Side-chain choices for a minibinder against a Pseudomonadota glycosyl transferase

The binder covers a mostly hydrophobic, helical surface near the C-terminal end of the target, a glycosyl transferase from Pseudomonadota. Leucines and phenylalanines make up much of this patch, with arginine at its edge.

Target sequence: MPPLVTIGVTAFNAQDNIERAVRSALQQDWSNLEVVVVDDASSDQTGEIVERIVLKDSRVRLVRHAKNLGVGAARNSIINAASGEFVAFFDDDDESEASRIGAQWARIMRYEMKFAMGAPVICHTARLQTTGDGAERVEPTMGCREGASAPHGPAVASRILWGTRLDQGFGAVATCSQMARTSTYRATGGFDAAFRRSEDTEFCVRLALMGGHFVGIDSPLVRQKLTARADKTLDNELKYKLMLLAKHKQTAPTPGHFSAASGFLRFKYALQRRARFSALICLLQLLVTHPVLTTDRLDQAIRRGASKPNLAHFTR

Starting binder, 67 residues: MFLAFLASLTPEEREELVELVAKIYVQFIRSEDTDGGGFSSKDDVEEIKEEVKEVFDYLYRRLRKRR

Binder helix 1 lies against target L284, Q285 and V288. Helix 2 spans F264, F267, L271, L283, L287 and L298, while helix 3 covers R276, F277, L280 and I281. Every structure and binding outcome here is computed, and nothing is measured. Each mutant is built on the best design so far and compared with it, and substitutions always refer to the binder.

1. Introduced into this binder, I24H+V52M is a predicted improvement. In helix 2, H24 keeps the isoleucine's contacts with target L287 and L298 but trades L283 for T295, a plausible neighbor for a polar ring. In helix 3, the longer M52 reaches target L284 as well as L280. Either could account for the gain, and both are carried forward.

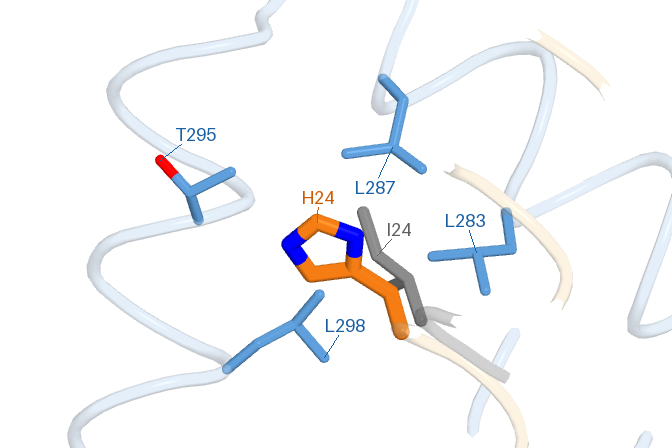
I24H beside target L283, L287, T295 and L298, with the old side chain gray, the new one orange and target residues blue. Each close-up shows one of several predicted models, with close polar atoms joined by dashes; only those that persist from model to model count as bonds in the text.

2. With F5L+Y25H+E54N+L59W, the modelled binder holds the target far less firmly and sits in a different pose. Binder Y25 lies among target F267, L271, R276, L280 and L283, whereas H25 retains only L271. A smaller, more polar ring probably fills this greasy site poorly, though the other substitutions share suspicion. L5 adds target L284 to V288, N54 loses a faint touch on F277, and W59 only grazes the target. The mutant is dropped.

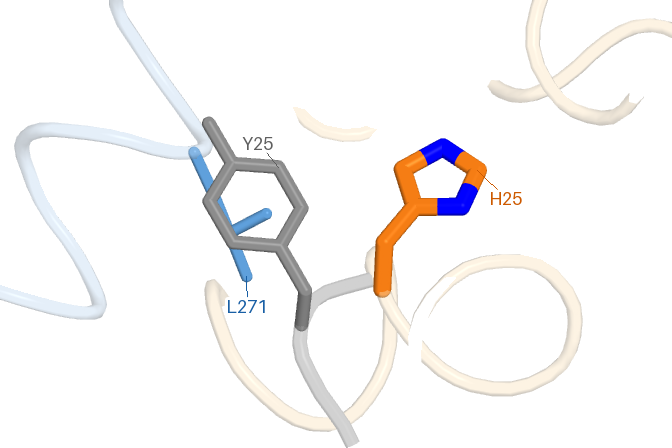
Y25H near target L271, with the old binder laid onto the new pose.

3. The model says F28Y+S31A+D44E+E54R strengthens the interface. Binder Y28 meets the same target residues as the phenylalanine (F264, F267, L271, L298 and A301), and A31, like the serine, rests against I302. E44 stays off the target and R54 only brushes F277, so the substituted residues' contacts do not explain the gain. Elsewhere, binder loop residues G37 and G38 gain backbone hydrogen bonds to target R276, which may help, while Y25 lets go of that arginine. All four substitutions are kept.

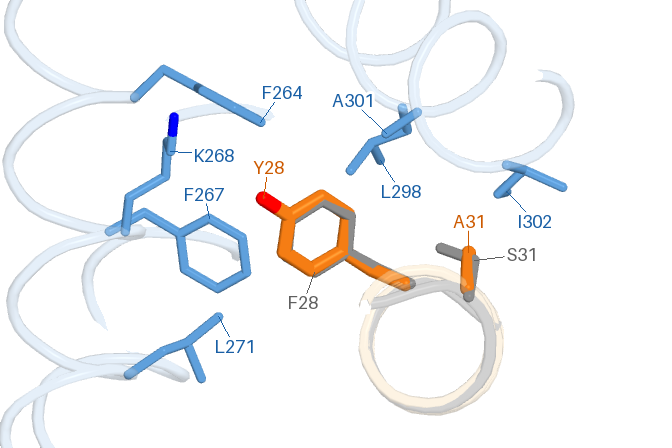
F28Y and S31A with target F264, F267, L271, L298, A301 and I302.

4. Introducing F2L+Q27R+D35K+G37N sharply lowers the predicted affinity. D35K removes a salt bridge to target R274 and puts a positive charge in the loop beside it. The backbone bonds from binder positions 37 and 38 to target R276 also vanish, perhaps because the loop needs glycine's flexibility. In helix 1, L2 loses target L284, while R27 in helix 2 still reaches I302. With several plausible causes, none can be singled out, and the set is discarded.

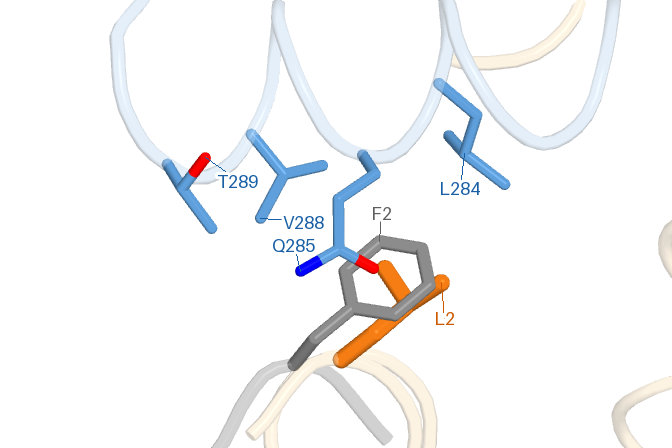
F2L alongside target L284, Q285, V288 and T289.

5. The predicted affinity of A31G+E32L+I48T+L59M is much lower, and the model cannot place this mutant reliably. Only the old contacts offer clues: binder A31 rests on target I302 and I48 on R276 and L280, while E32 and L59 are marginal. Glycine and threonine both remove hydrophobic surface, and glycine tends to destabilize a helix, so those are reasonable suspects. Nothing is retained.

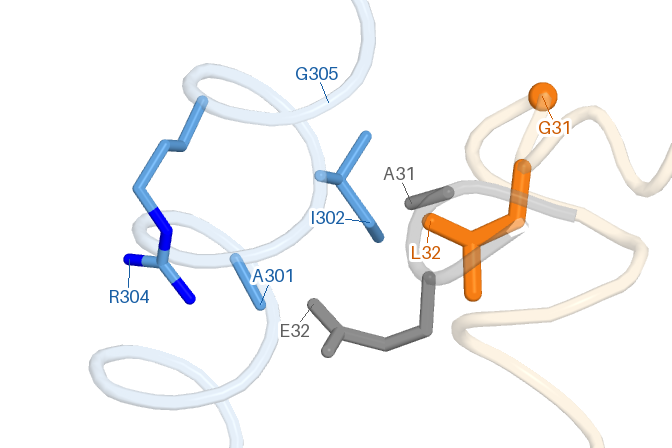
E32L and A31G near target A301, I302, R304 and G305, with the mutant laid onto the earlier design's pose.

6. L17M+Y25D is expected to bind far less strongly than the best design so far, again without a dependable pose. Binder L17 normally contacts target L284 and V288, and methionine is a fairly mild replacement. Aspartate at 25 is drastic, putting a short, charged group where a ring lies among target F267, L271, L280 and L283. It is the likelier culprit, though it is not tested alone. Both are dropped.

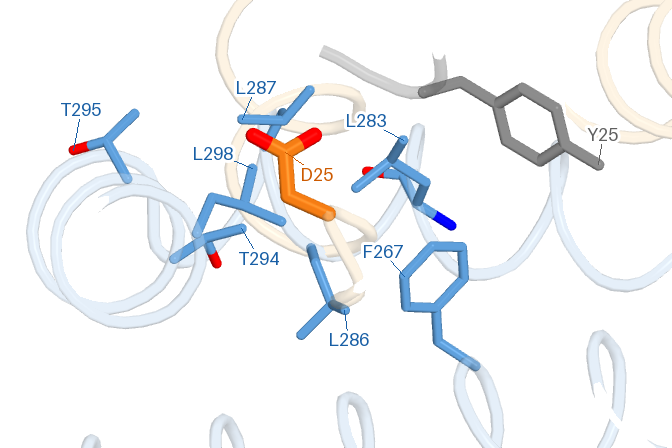
Y25D with target F267, L283, L287 and L298, the mutant being laid onto the earlier design's pose.

7. F39W+E51M is a large setback for predicted binding, and the pose shifts. Binder E51 both lies against target R276 and L280 and forms a salt bridge with the arginine. M51 instead finds target F267, L271, A279 and L280, while W39 in the loop only skims R137 and F314. The glycine backbone bonds to R276 are lost too. The new hydrophobic contacts apparently cannot make up for losing these links to the arginine, and the pair is set aside.

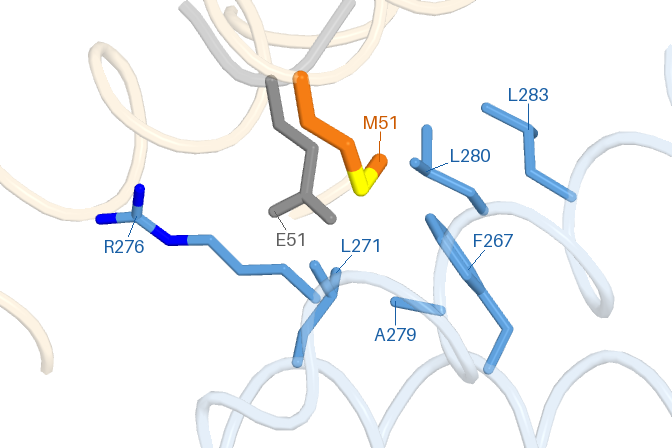
E51M among target F267, L271, R276, A279, L280 and L283, with the old binder laid onto the new pose.

8. With E16A+Y60K, the modelled binder holds the target about as firmly. Neither position 16 in helix 2 nor position 60 in helix 3 makes lasting contact with the target before or after, which probably explains why such different chemistry is tolerated. The best design so far stays unchanged.

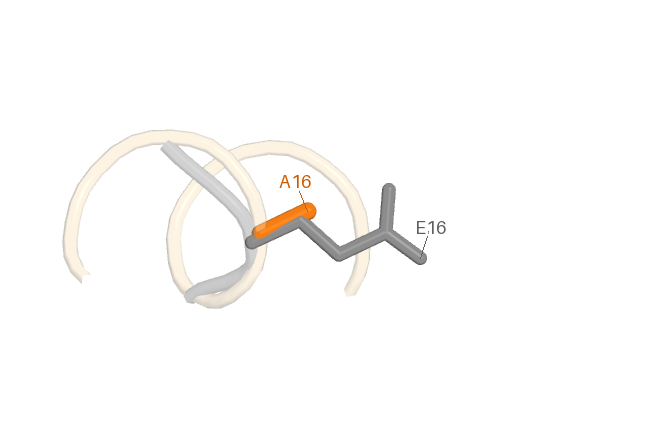
E16A, with no target residue close enough to be drawn.

9. The model says G36A+M52V leaves the interface about as strong. Binder loop position 36 stays clear of the target either way. Returning to V52 keeps target L280 but gives up L284, and G38 loses its bond to R276 as Y25 regains contact there. Neither lost contact looks essential. This hints that H24 matters more than M52 in the first mutant, although the background now differs. G36 and M52 stay.

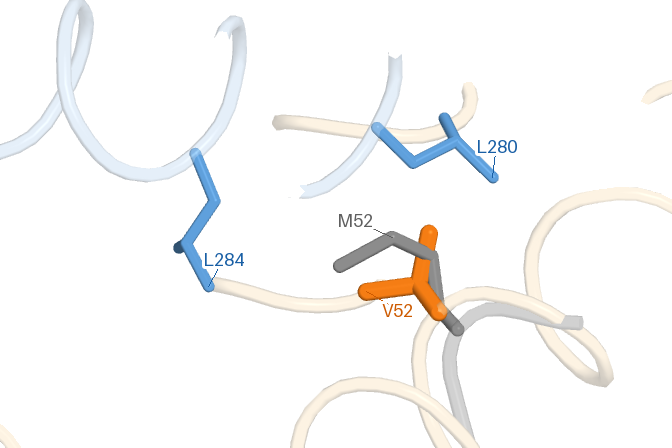
M52V next to target L280 and L284.

10. Introducing H24I+I29F+F39K+Y58L lowers the computed affinity by a wide margin. Binder I24 recovers target L283, but the bulkier F29 hardly reaches L271, which isoleucine contacts well. K39 loses a slight touch on R276, and L58 gives up the tyrosine's contacts with F277 and I281. Binder Y25 also leaves target F267, and A31 leaves I302. Such widespread loosening cannot be pinned on the histidine reversion, and the set is dropped.

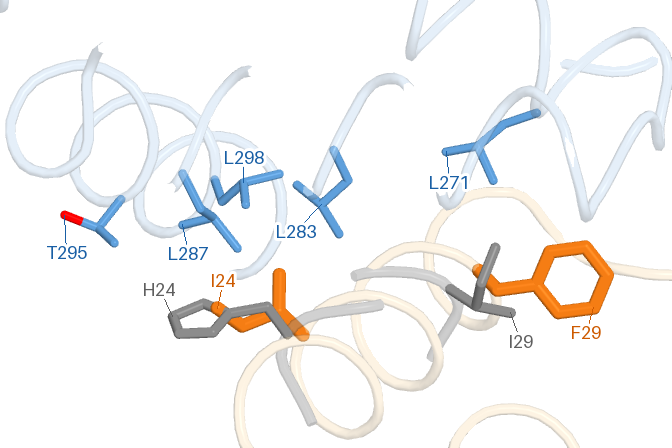
H24I and I29F with target L271, L283, L287, T295 and L298.

11. Y25F+E51Y has a much lower predicted affinity, and no trustworthy pose emerges. At binder position 25, phenylalanine keeps the ring and removes only the hydroxyl. At 51, tyrosine removes the charge that pairs with target R276 and adds bulk beside L280. That looks more disruptive and echoes the mutant containing E51M, but a role for the Y25 hydroxyl remains possible. Neither is kept.

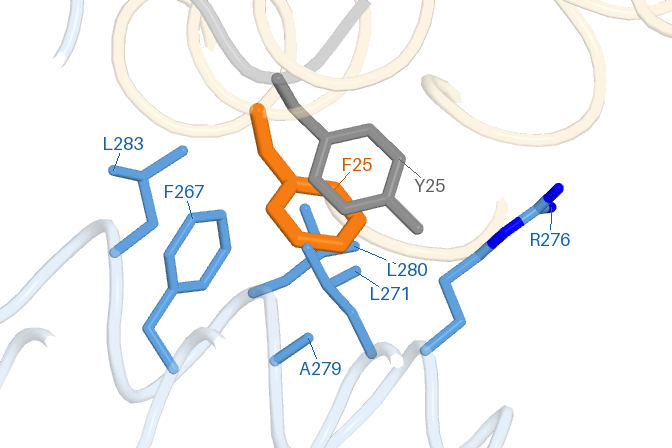
Y25F with target F267, L271, R276, L280 and L283, the mutant being laid onto the earlier design's pose.

12. It seems that Q27M+Y28A binds less strongly in the model than the best design so far. Binder M27 preserves the contact with target I302, but A28 keeps only F267, losing F264, L271, L298 and A301. Binder I29 also leaves target L271, and the glycine bonds to R276 disappear. The missing ring is the natural explanation, since a methyl group cannot span that hydrophobic patch. Q27 and Y28 stay.

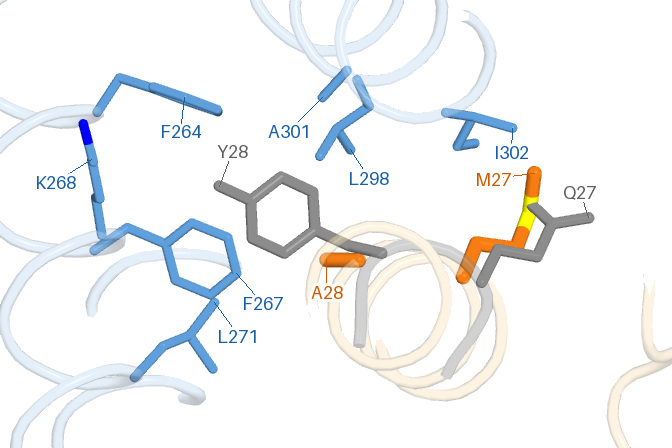
Y28A and Q27M with target F264, F267, L271, L298, A301 and I302.

13. Q27R+I29P+A31G+R54K is a severe setback for predicted binding, with no credible placement on the target. Beforehand, binder Q27 and A31 contact target I302, I29 contacts L271, and R54 is peripheral. Proline cannot donate a backbone hydrogen bond, and with glycine nearby it may well disrupt helix 2, which carries Y25 and Y28. These substitutions are discarded.

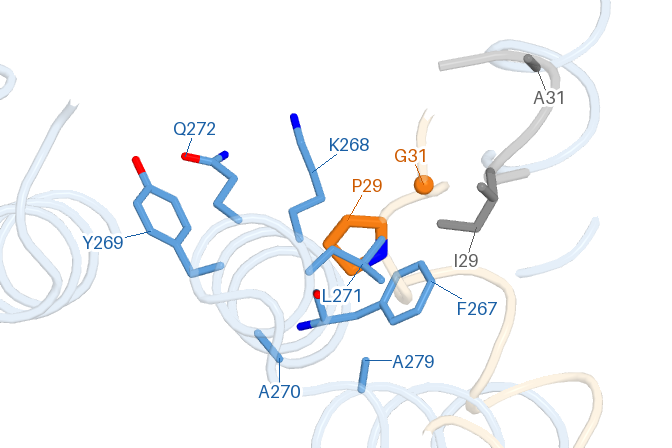
A31G and I29P with target F267, K268, L271 and Q272, the mutant being laid onto the earlier design's pose.

14. With F2L+E32Q+E51D+Y58W, the binder is predicted to hold the target far less firmly. Binder D51 keeps the salt bridge to target R276 but loses the glutamate's close fit against R276 and L280, so charge alone may not suffice. L2 again loses target L284, and the glycine bonds to R276 are gone. W58 still covers F277 and I281, while Q32 loses only marginal contacts. The causes cannot be separated, and the mutant is dropped.

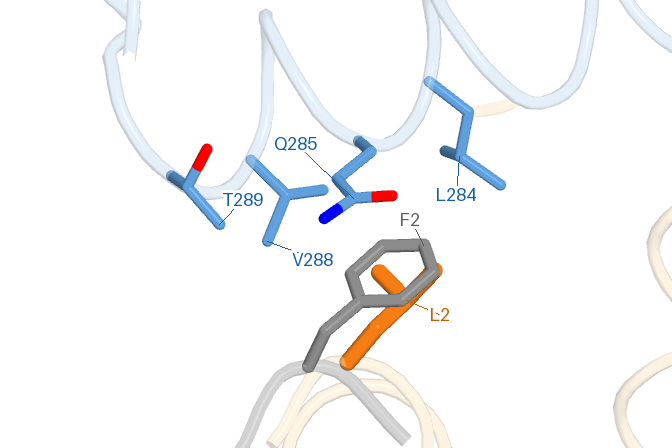
F2L beside target L284, Q285, V288 and T289.

The best design overall is mutant 3, carrying I24H+F28Y+S31A+D44E+V52M+E54R. It is predicted to bind far better than the start, with a confidently modelled interface.

Final sequence: MFLAFLASLTPEEREELVELVAKHYVQYIRAEDTDGGGFSSKDEVEEIKEEMKRVFDYLYRRLRKRR

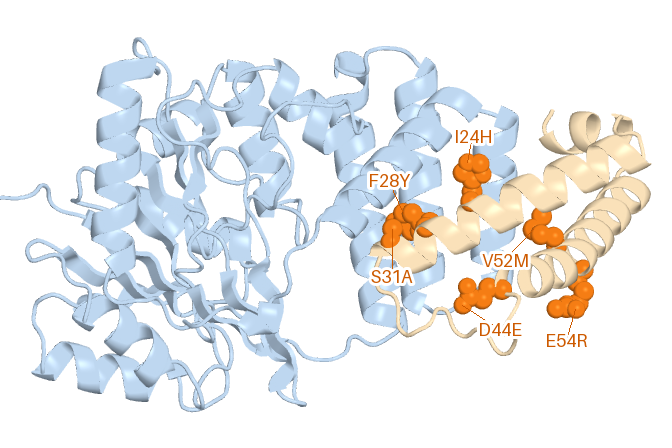
The final complex, with the target pale blue, the binder pale orange and side chains that differ from the start as orange spheres.

The predictions favor a broad hydrophobic face, though most evidence comes from combined substitutions. Binder helix 2 does best with tyrosines at 25 and 28 over the patch around target F267 and L271, supported by I29, with H24 near L287 and L298 and A31 against I302. Binder F2 and L17 cover target L284 and V288, I48 and either methionine or valine at 52 cover L280, and an aromatic at 58 reaches F277 and I281.

At the charged edge, the predictions favor binder E47 and E51 against target R276, D35 against R274, and glycines at 37 and 38 whose backbone can bond to R276. They argue against shrinking the interface aromatics, putting charge at 25, replacing E51, reversing the charge at 35, or adding proline or glycine to helix 2. Binder positions 16, 36 and 60 appear tolerant of change.